The target is a STAS domain-containing protein from Marinobacter, and the sequence used here may represent just one domain of it. The binder, a nanobody, sits on a largely helical surface bordered by a strand.

Target sequence: MDGYGQGTGSGQEGGSVVTGQAQAQAVNAAGDSLPTFQLAPELLDRDVLALRKLGEGFLAEQGGSACRMDLAGIDRASSVLVSLMLCWKRQAEKQGAALEFTGVSDRLVDLARMGSVADYLGLVG

Starting nanobody: QVQLQESGGGTVQPGGSLKLSCSAAPETFRSFKYVGWFRQAPGQEREFVAGIFLSVGFTYYADSVKGRFTISRDNAMNAVYLQMNSVKAEDTAVYYCAASREYKFTTEESGFDYWGQGTQVTVSS

All structures and effects on binding come from a computer model's view of the interface, not from measurement. Residues are numbered sequentially along each chain, without an antibody numbering scheme.

The target's site comprises strand residues T36, F37 and Q38, loop residues A40 and D47, and helical residues E42, L43, R46, A50, K53, L54, G57, F58 and E61. At the start, the binder's CDR2 faces the helical part, its CDR3 spans strand and helices, and its framework residue D63 forms a salt bridge with target R46. Each step mutates the parent, meaning the best design so far.

The first step, E102→S + D113→Y in CDR3, is disfavored by the calculation. Binder E102 only grazes target Q38, and serine gives up that contact, while position 113 has no lasting contact before or after. The binder shifts, and its S55 loses a hydrogen bond to target E61. The effect may be indirect, through the shape of the loop, and cannot be assigned to either mutation.

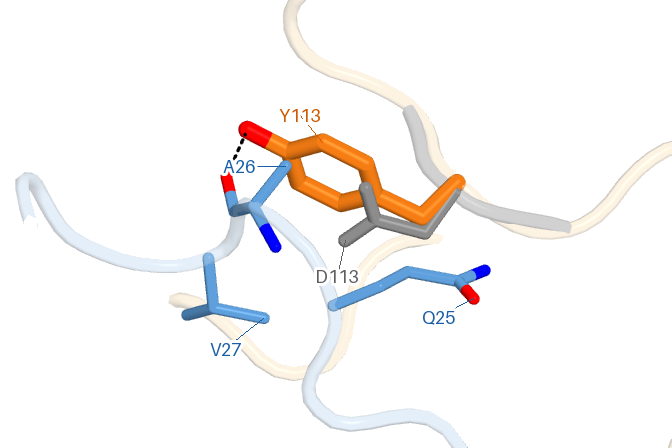
D113→Y near target Q25, A26 and V27, with the old side chain in gray, the new one in orange and target residues in blue. Here and below, any dashes link polar atoms that lie close in one sampled model; the text counts only contacts that most of the models share.

With T106→N + T107→Y, also in CDR3, predicted affinity decreases. Binder T107 hydrogen bonds to target E42, and tyrosine both keeps such a bond and adds packing, while N106 loses the threonine's faint contact with E42. The binder again shifts, breaking the bond between its S55 and target E61. A local gain can evidently come with costs elsewhere.

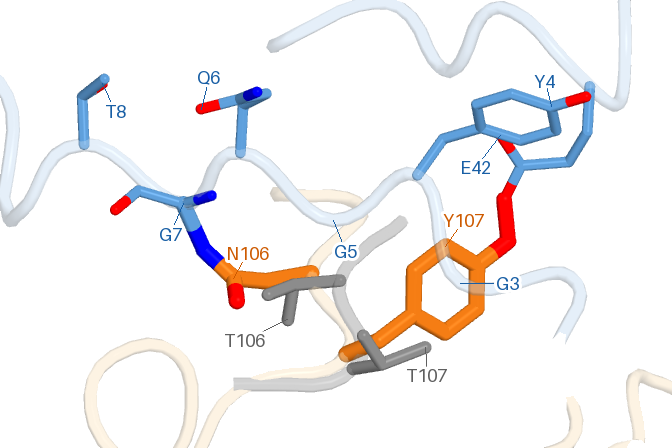
T106→N + T107→Y, shown with target E42 and the stretch from G3 to T8.

R30→S, in CDR1, is expected to help, and this variant becomes the parent. Neither arginine nor serine has a persistent contact with the target. The binder settles into a shifted position, but the contacts do not explain the improvement.

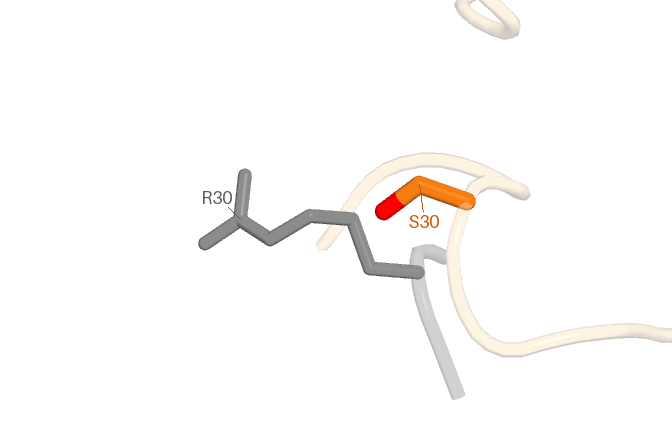
R30→S, with no target residue near enough to be drawn.

The CDR3 pair E102→L + Y103→L ranks far worse. In the parent, binder Y103 lies against target F37, L54 and F58, hydrogen bonds to the backbone of the latter two, and pairs its own backbone with that of target Q38. The variant cannot be placed reliably on the target. Leucine is hydrophobic but may lack the reach and flat face that this patch calls for, although the mutation at 102 could contribute.

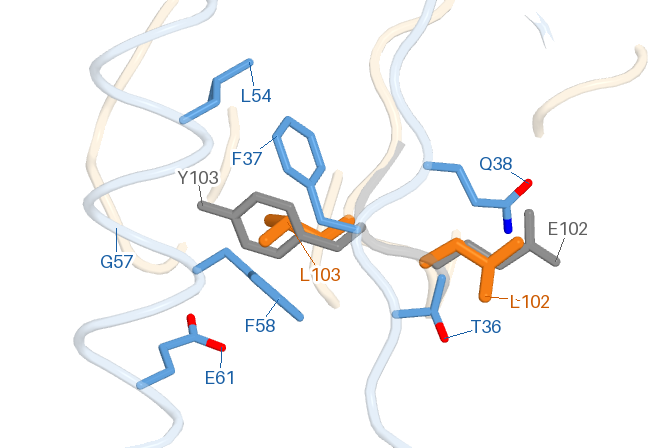
E102→L + Y103→L overlaid on the parent's pose, among target F37, Q38, L54 and F58.

For Y103→E alone, the predicted effect is strongly negative. The model again finds no convincing arrangement of the complex, and here position 103 is solely responsible. A likely reason is that glutamate removes the ring and brings a charge to target F37, L54 and F58, whose nonpolar side chains cannot replace the water it would have to shed.

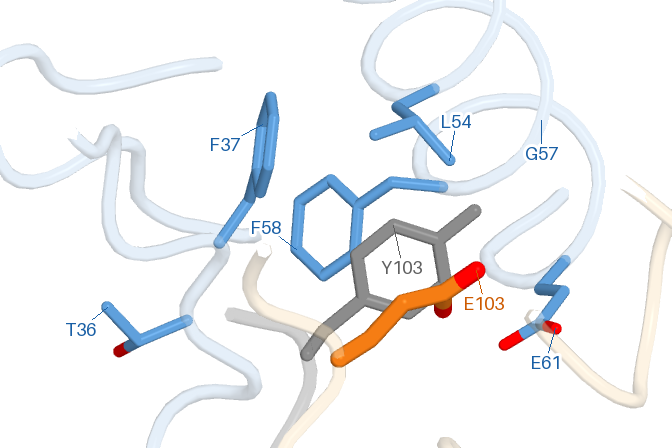
Y103→E overlaid on the parent's pose, with target F37, L54, F58 and E61.

Combining F53→V in CDR2 with Y103→S in CDR3 is heavily disfavored by the calculation. Both original rings rest on target L54, and with two small side chains in their place the binder's position becomes uncertain. Loss of hydrophobic cover is a plausible cause, though this step cannot divide the cost between the two.

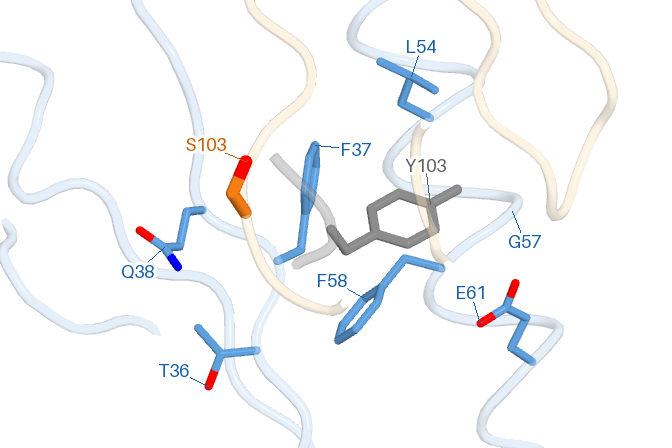
Y103→S overlaid on the parent's pose, beside target F37, Q38, L54 and F58.

When F53→S is made by itself, predicted affinity decreases sharply. Serine hardly reaches target L54, where the phenylalanine was packed. Binder Y103 also loses its packing on that leucine and its hydrogen bonds to the backbone of target L54 and F58, and new contacts elsewhere do not compensate. This suggests that F53 both covers the target and helps hold Y103 in place.

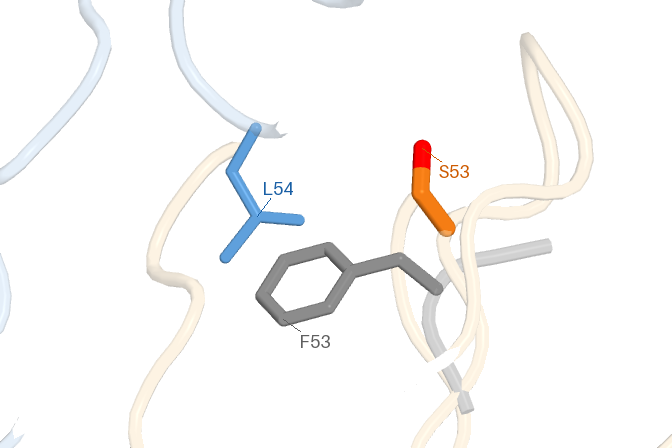
F53→S next to target L54.

E102→Q + F105→I, in CDR3, is expected to hurt considerably. Binder F105 lies against target E42 and L43, whereas isoleucine keeps L43 and exchanges E42 for A40. Glutamine at 102 loses the marginal contact with target Q38. The binder shifts and its S55 parts from target E61, so a short, branched replacement for the ring may disturb the wider fit, though its effect is not isolated.

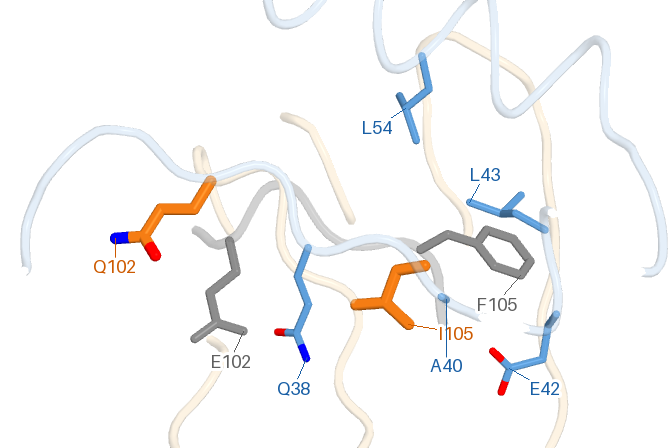
E102→Q + F105→I, with target Q38, A40, E42, L43 and L54.

The conservative mutation F105→Y ranks far worse than the parent. Tyrosine retains the contacts with target E42 and L43 and adds A40 and L54, so lost packing is not the explanation. One possibility is that its hydroxyl enters a nonpolar space without a hydrogen bond partner. Touching more of the target does not necessarily mean fitting it better.

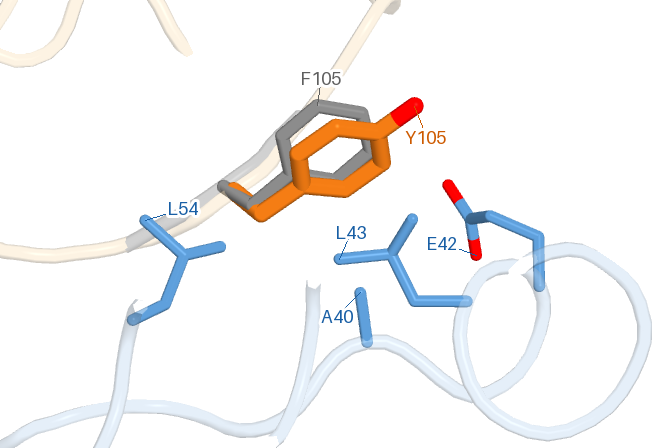
F105→Y among target A40, E42, L43 and L54.

With Y103→F + T106→S, predicted affinity increases greatly, and both mutations join R30→S in the new parent. Binder F103 keeps the packing on target F37, L54 and F58 and the backbone pairing with Q38, giving up the tyrosine's hydrogen bonds to the helical backbone. Binder S106 lightly touches target E42, its neighbor T107 gains packing and a backbone hydrogen bond there, and K104 now reaches target A40.

The tyrosine hydroxyl therefore appears dispensable. A purely nonpolar ring may suit the patch better, and the smaller serine may let CDR3 settle closer to target E42, but neither mutation is tested alone and so neither can claim the gain.

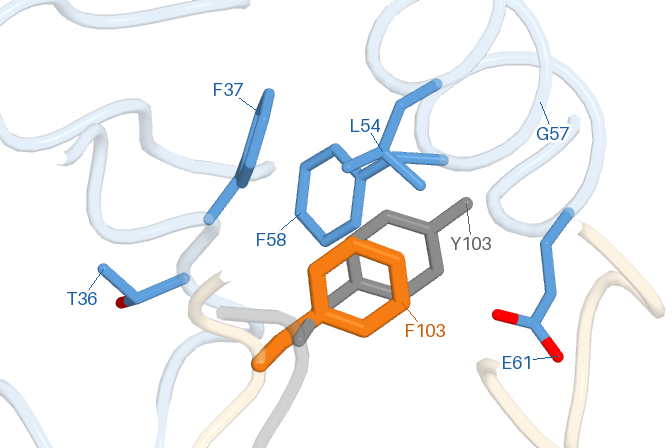
Y103→F, surrounded by target F37, L54, G57 and F58.

F103→K is strongly disfavored relative to this new parent. The binder adopts a different pose, in which lysine lies along target S33, L34 and P35 and the backbone pairing moves from target Q38 to T36. As with glutamate, a charged side chain seems unable to stand in for the ring on the hydrophobic patch.

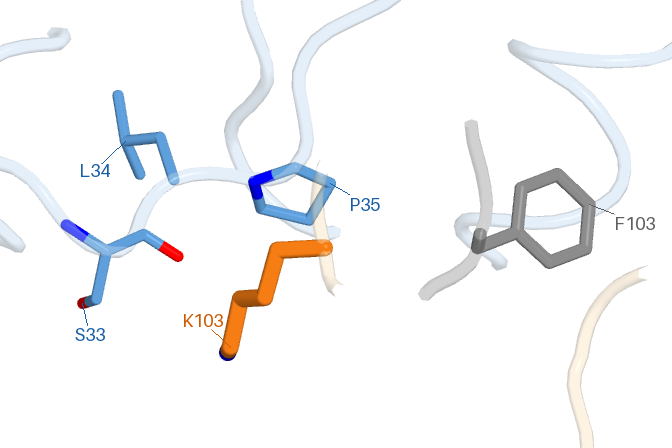
F103→K, with target S33, L34 and P35.

The predicted effect of F105→L is negative. Leucine still meets target L43 and reaches L54, but it leaves E42, and binder T107 loses its hydrogen bonds and packing with that glutamate as well. Taken with the isoleucine and tyrosine variants, this suggests that position 105 depends on the particular shape of an unsubstituted phenyl ring.

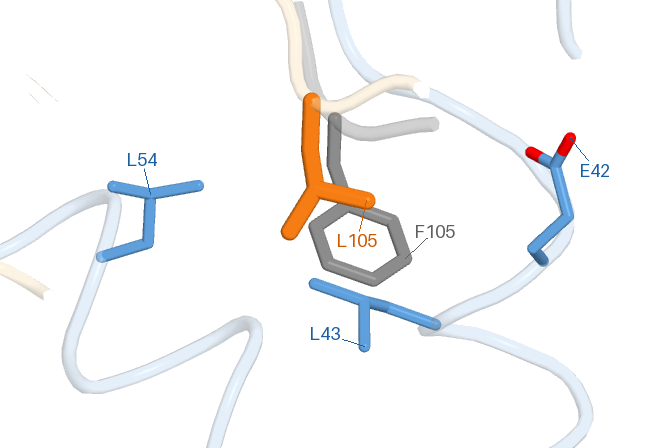
F105→L beside target E42, L43 and L54.

S55→R + E108→G leaves predicted affinity essentially unchanged, and the parent is kept. In CDR2, arginine replaces the serine's hydrogen bond to target E61 with packing, without forming a salt bridge. In CDR3, glycine removes a negative charge close to target E42. Both mutations look electrostatically attractive, yet their effects are either small or cancel each other.

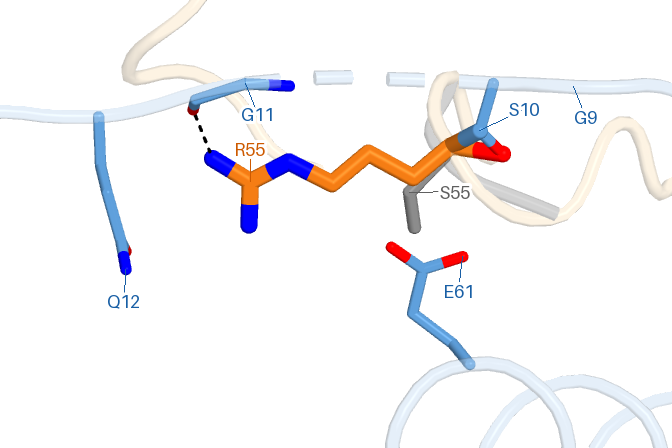
S55→R, shown with target E61 and the stretch from G9 to Q12.

Y60→E + T107→N ranks worse. Glutamate at CDR2 position 60 keeps the contact with target L43 and gains a salt bridge to R46, but it also approaches the like charge of target D47. Meanwhile, asparagine merely brushes target E42 and R46, both of which binder T107 held by hydrogen bonds. The lost bonds and the repulsion may together outweigh the new ion pair.

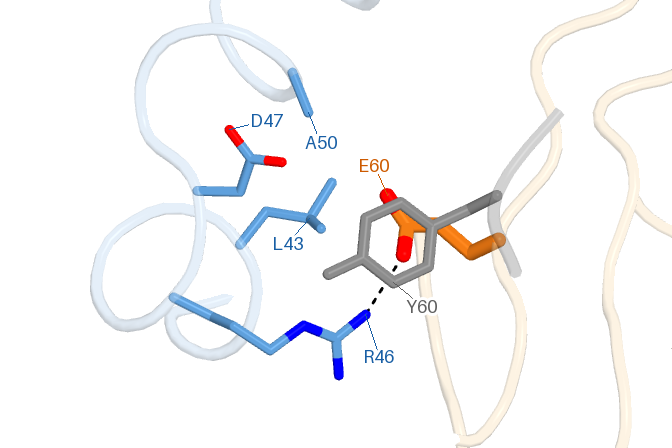
Y60→E near target L43, R46, D47 and A50.

S106→H is expected to hurt. The serine has only a slight contact with target E42 and histidine has no stable one, but the larger change is next door, where binder T107 loses its hydrogen bonds and packing with E42. A small residue at 106 probably matters because it allows its neighbor to be well placed.

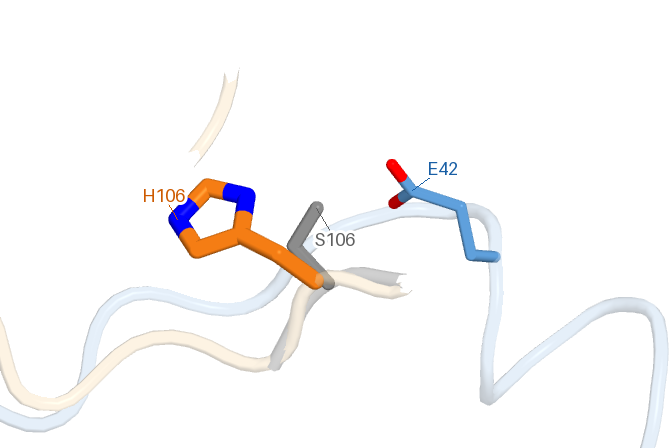
S106→H and target E42.

After F58→W + Y60→Q in the binder's CDR2, predicted affinity decreases steeply. Tryptophan covers target A50 and L54 as the phenylalanine did, while glutamine loses the tyrosine's contact with target L43. CDR3 is affected too, as K104 leaves target A40 and T107 loses its hydrogen bonds to target E42. Extra bulk at 58, lost packing at 60 or both could be responsible.

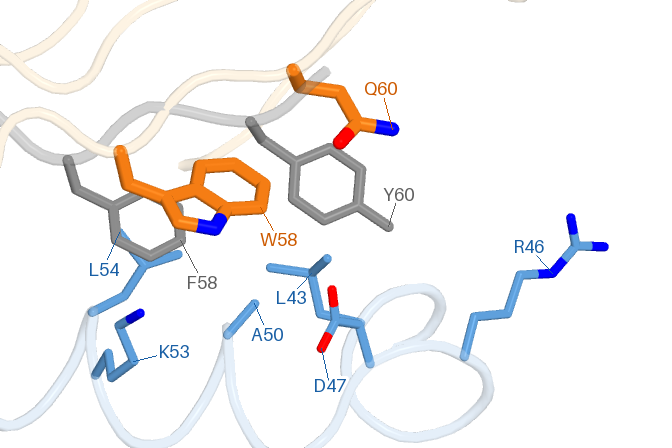
F58→W + Y60→Q, facing target L43, R46, A50 and L54.

The calculation strongly disfavors the binder mutations F58→L + F103→N. They remove one ring from target A50 and L54 and another from target F37, L54 and F58, and no dependable model of the complex emerges. This agrees with the other nonaromatic replacements at 103, although the contribution of the leucine remains unknown.

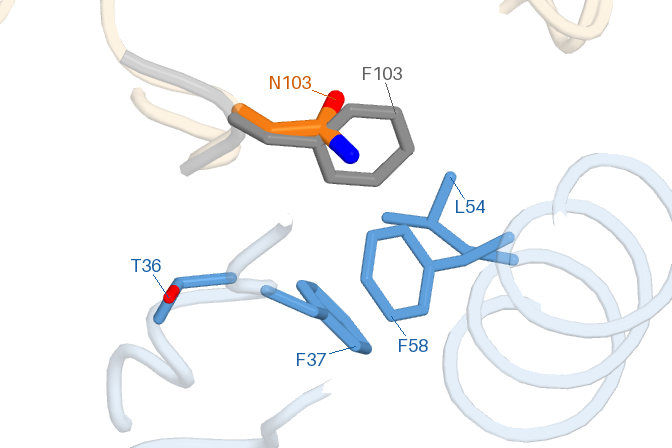
F103→N overlaid on the parent's pose, with target T36, F37, L54 and F58.

The best design overall carries R30→S + Y103→F + T106→S. It ranks far better than the starting nanobody, and its interface is predicted with confidence.

Final nanobody: QVQLQESGGGTVQPGGSLKLSCSAAPETFSSFKYVGWFRQAPGQEREFVAGIFLSVGFTYYADSVKGRFTISRDNAMNAVYLQMNSVKAEDTAVYYCAASREFKFSTEESGFDYWGQGTQVTVSS

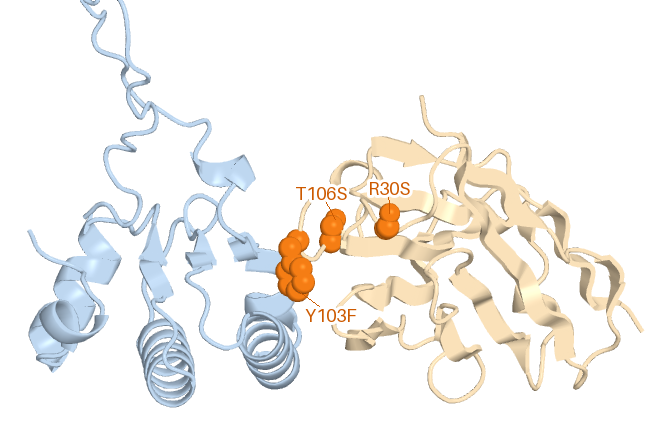
The whole final complex, with the target in pale blue, the binder in pale orange and the side chains that differ from the start as orange spheres.

Against this target, the predictions favor aromatic side chains laid over the hydrophobic surface formed by target F37, L43, A50, L54 and F58. Binder position 103 is central, combining ring packing with a backbone hydrogen bond to target Q38, and the best design has phenylalanine there. Single mutations also support phenylalanine at binder positions 53 and 105. Binder F58 and Y60 appear worth keeping, although the evidence for them comes only from paired mutations.

At the polar edge, the predictions favor a small residue at binder position 106 beside T107, which hydrogen bonds to target E42 and R46. Serine is also preferred to arginine at binder position 30, for reasons the contacts do not reveal. The changes predicted to be worth avoiding are charged or other nonaromatic residues at 103, a small polar residue at 53, an added hydroxyl or an aliphatic substitute at 105, and mutations that draw binder T107 away from target E42.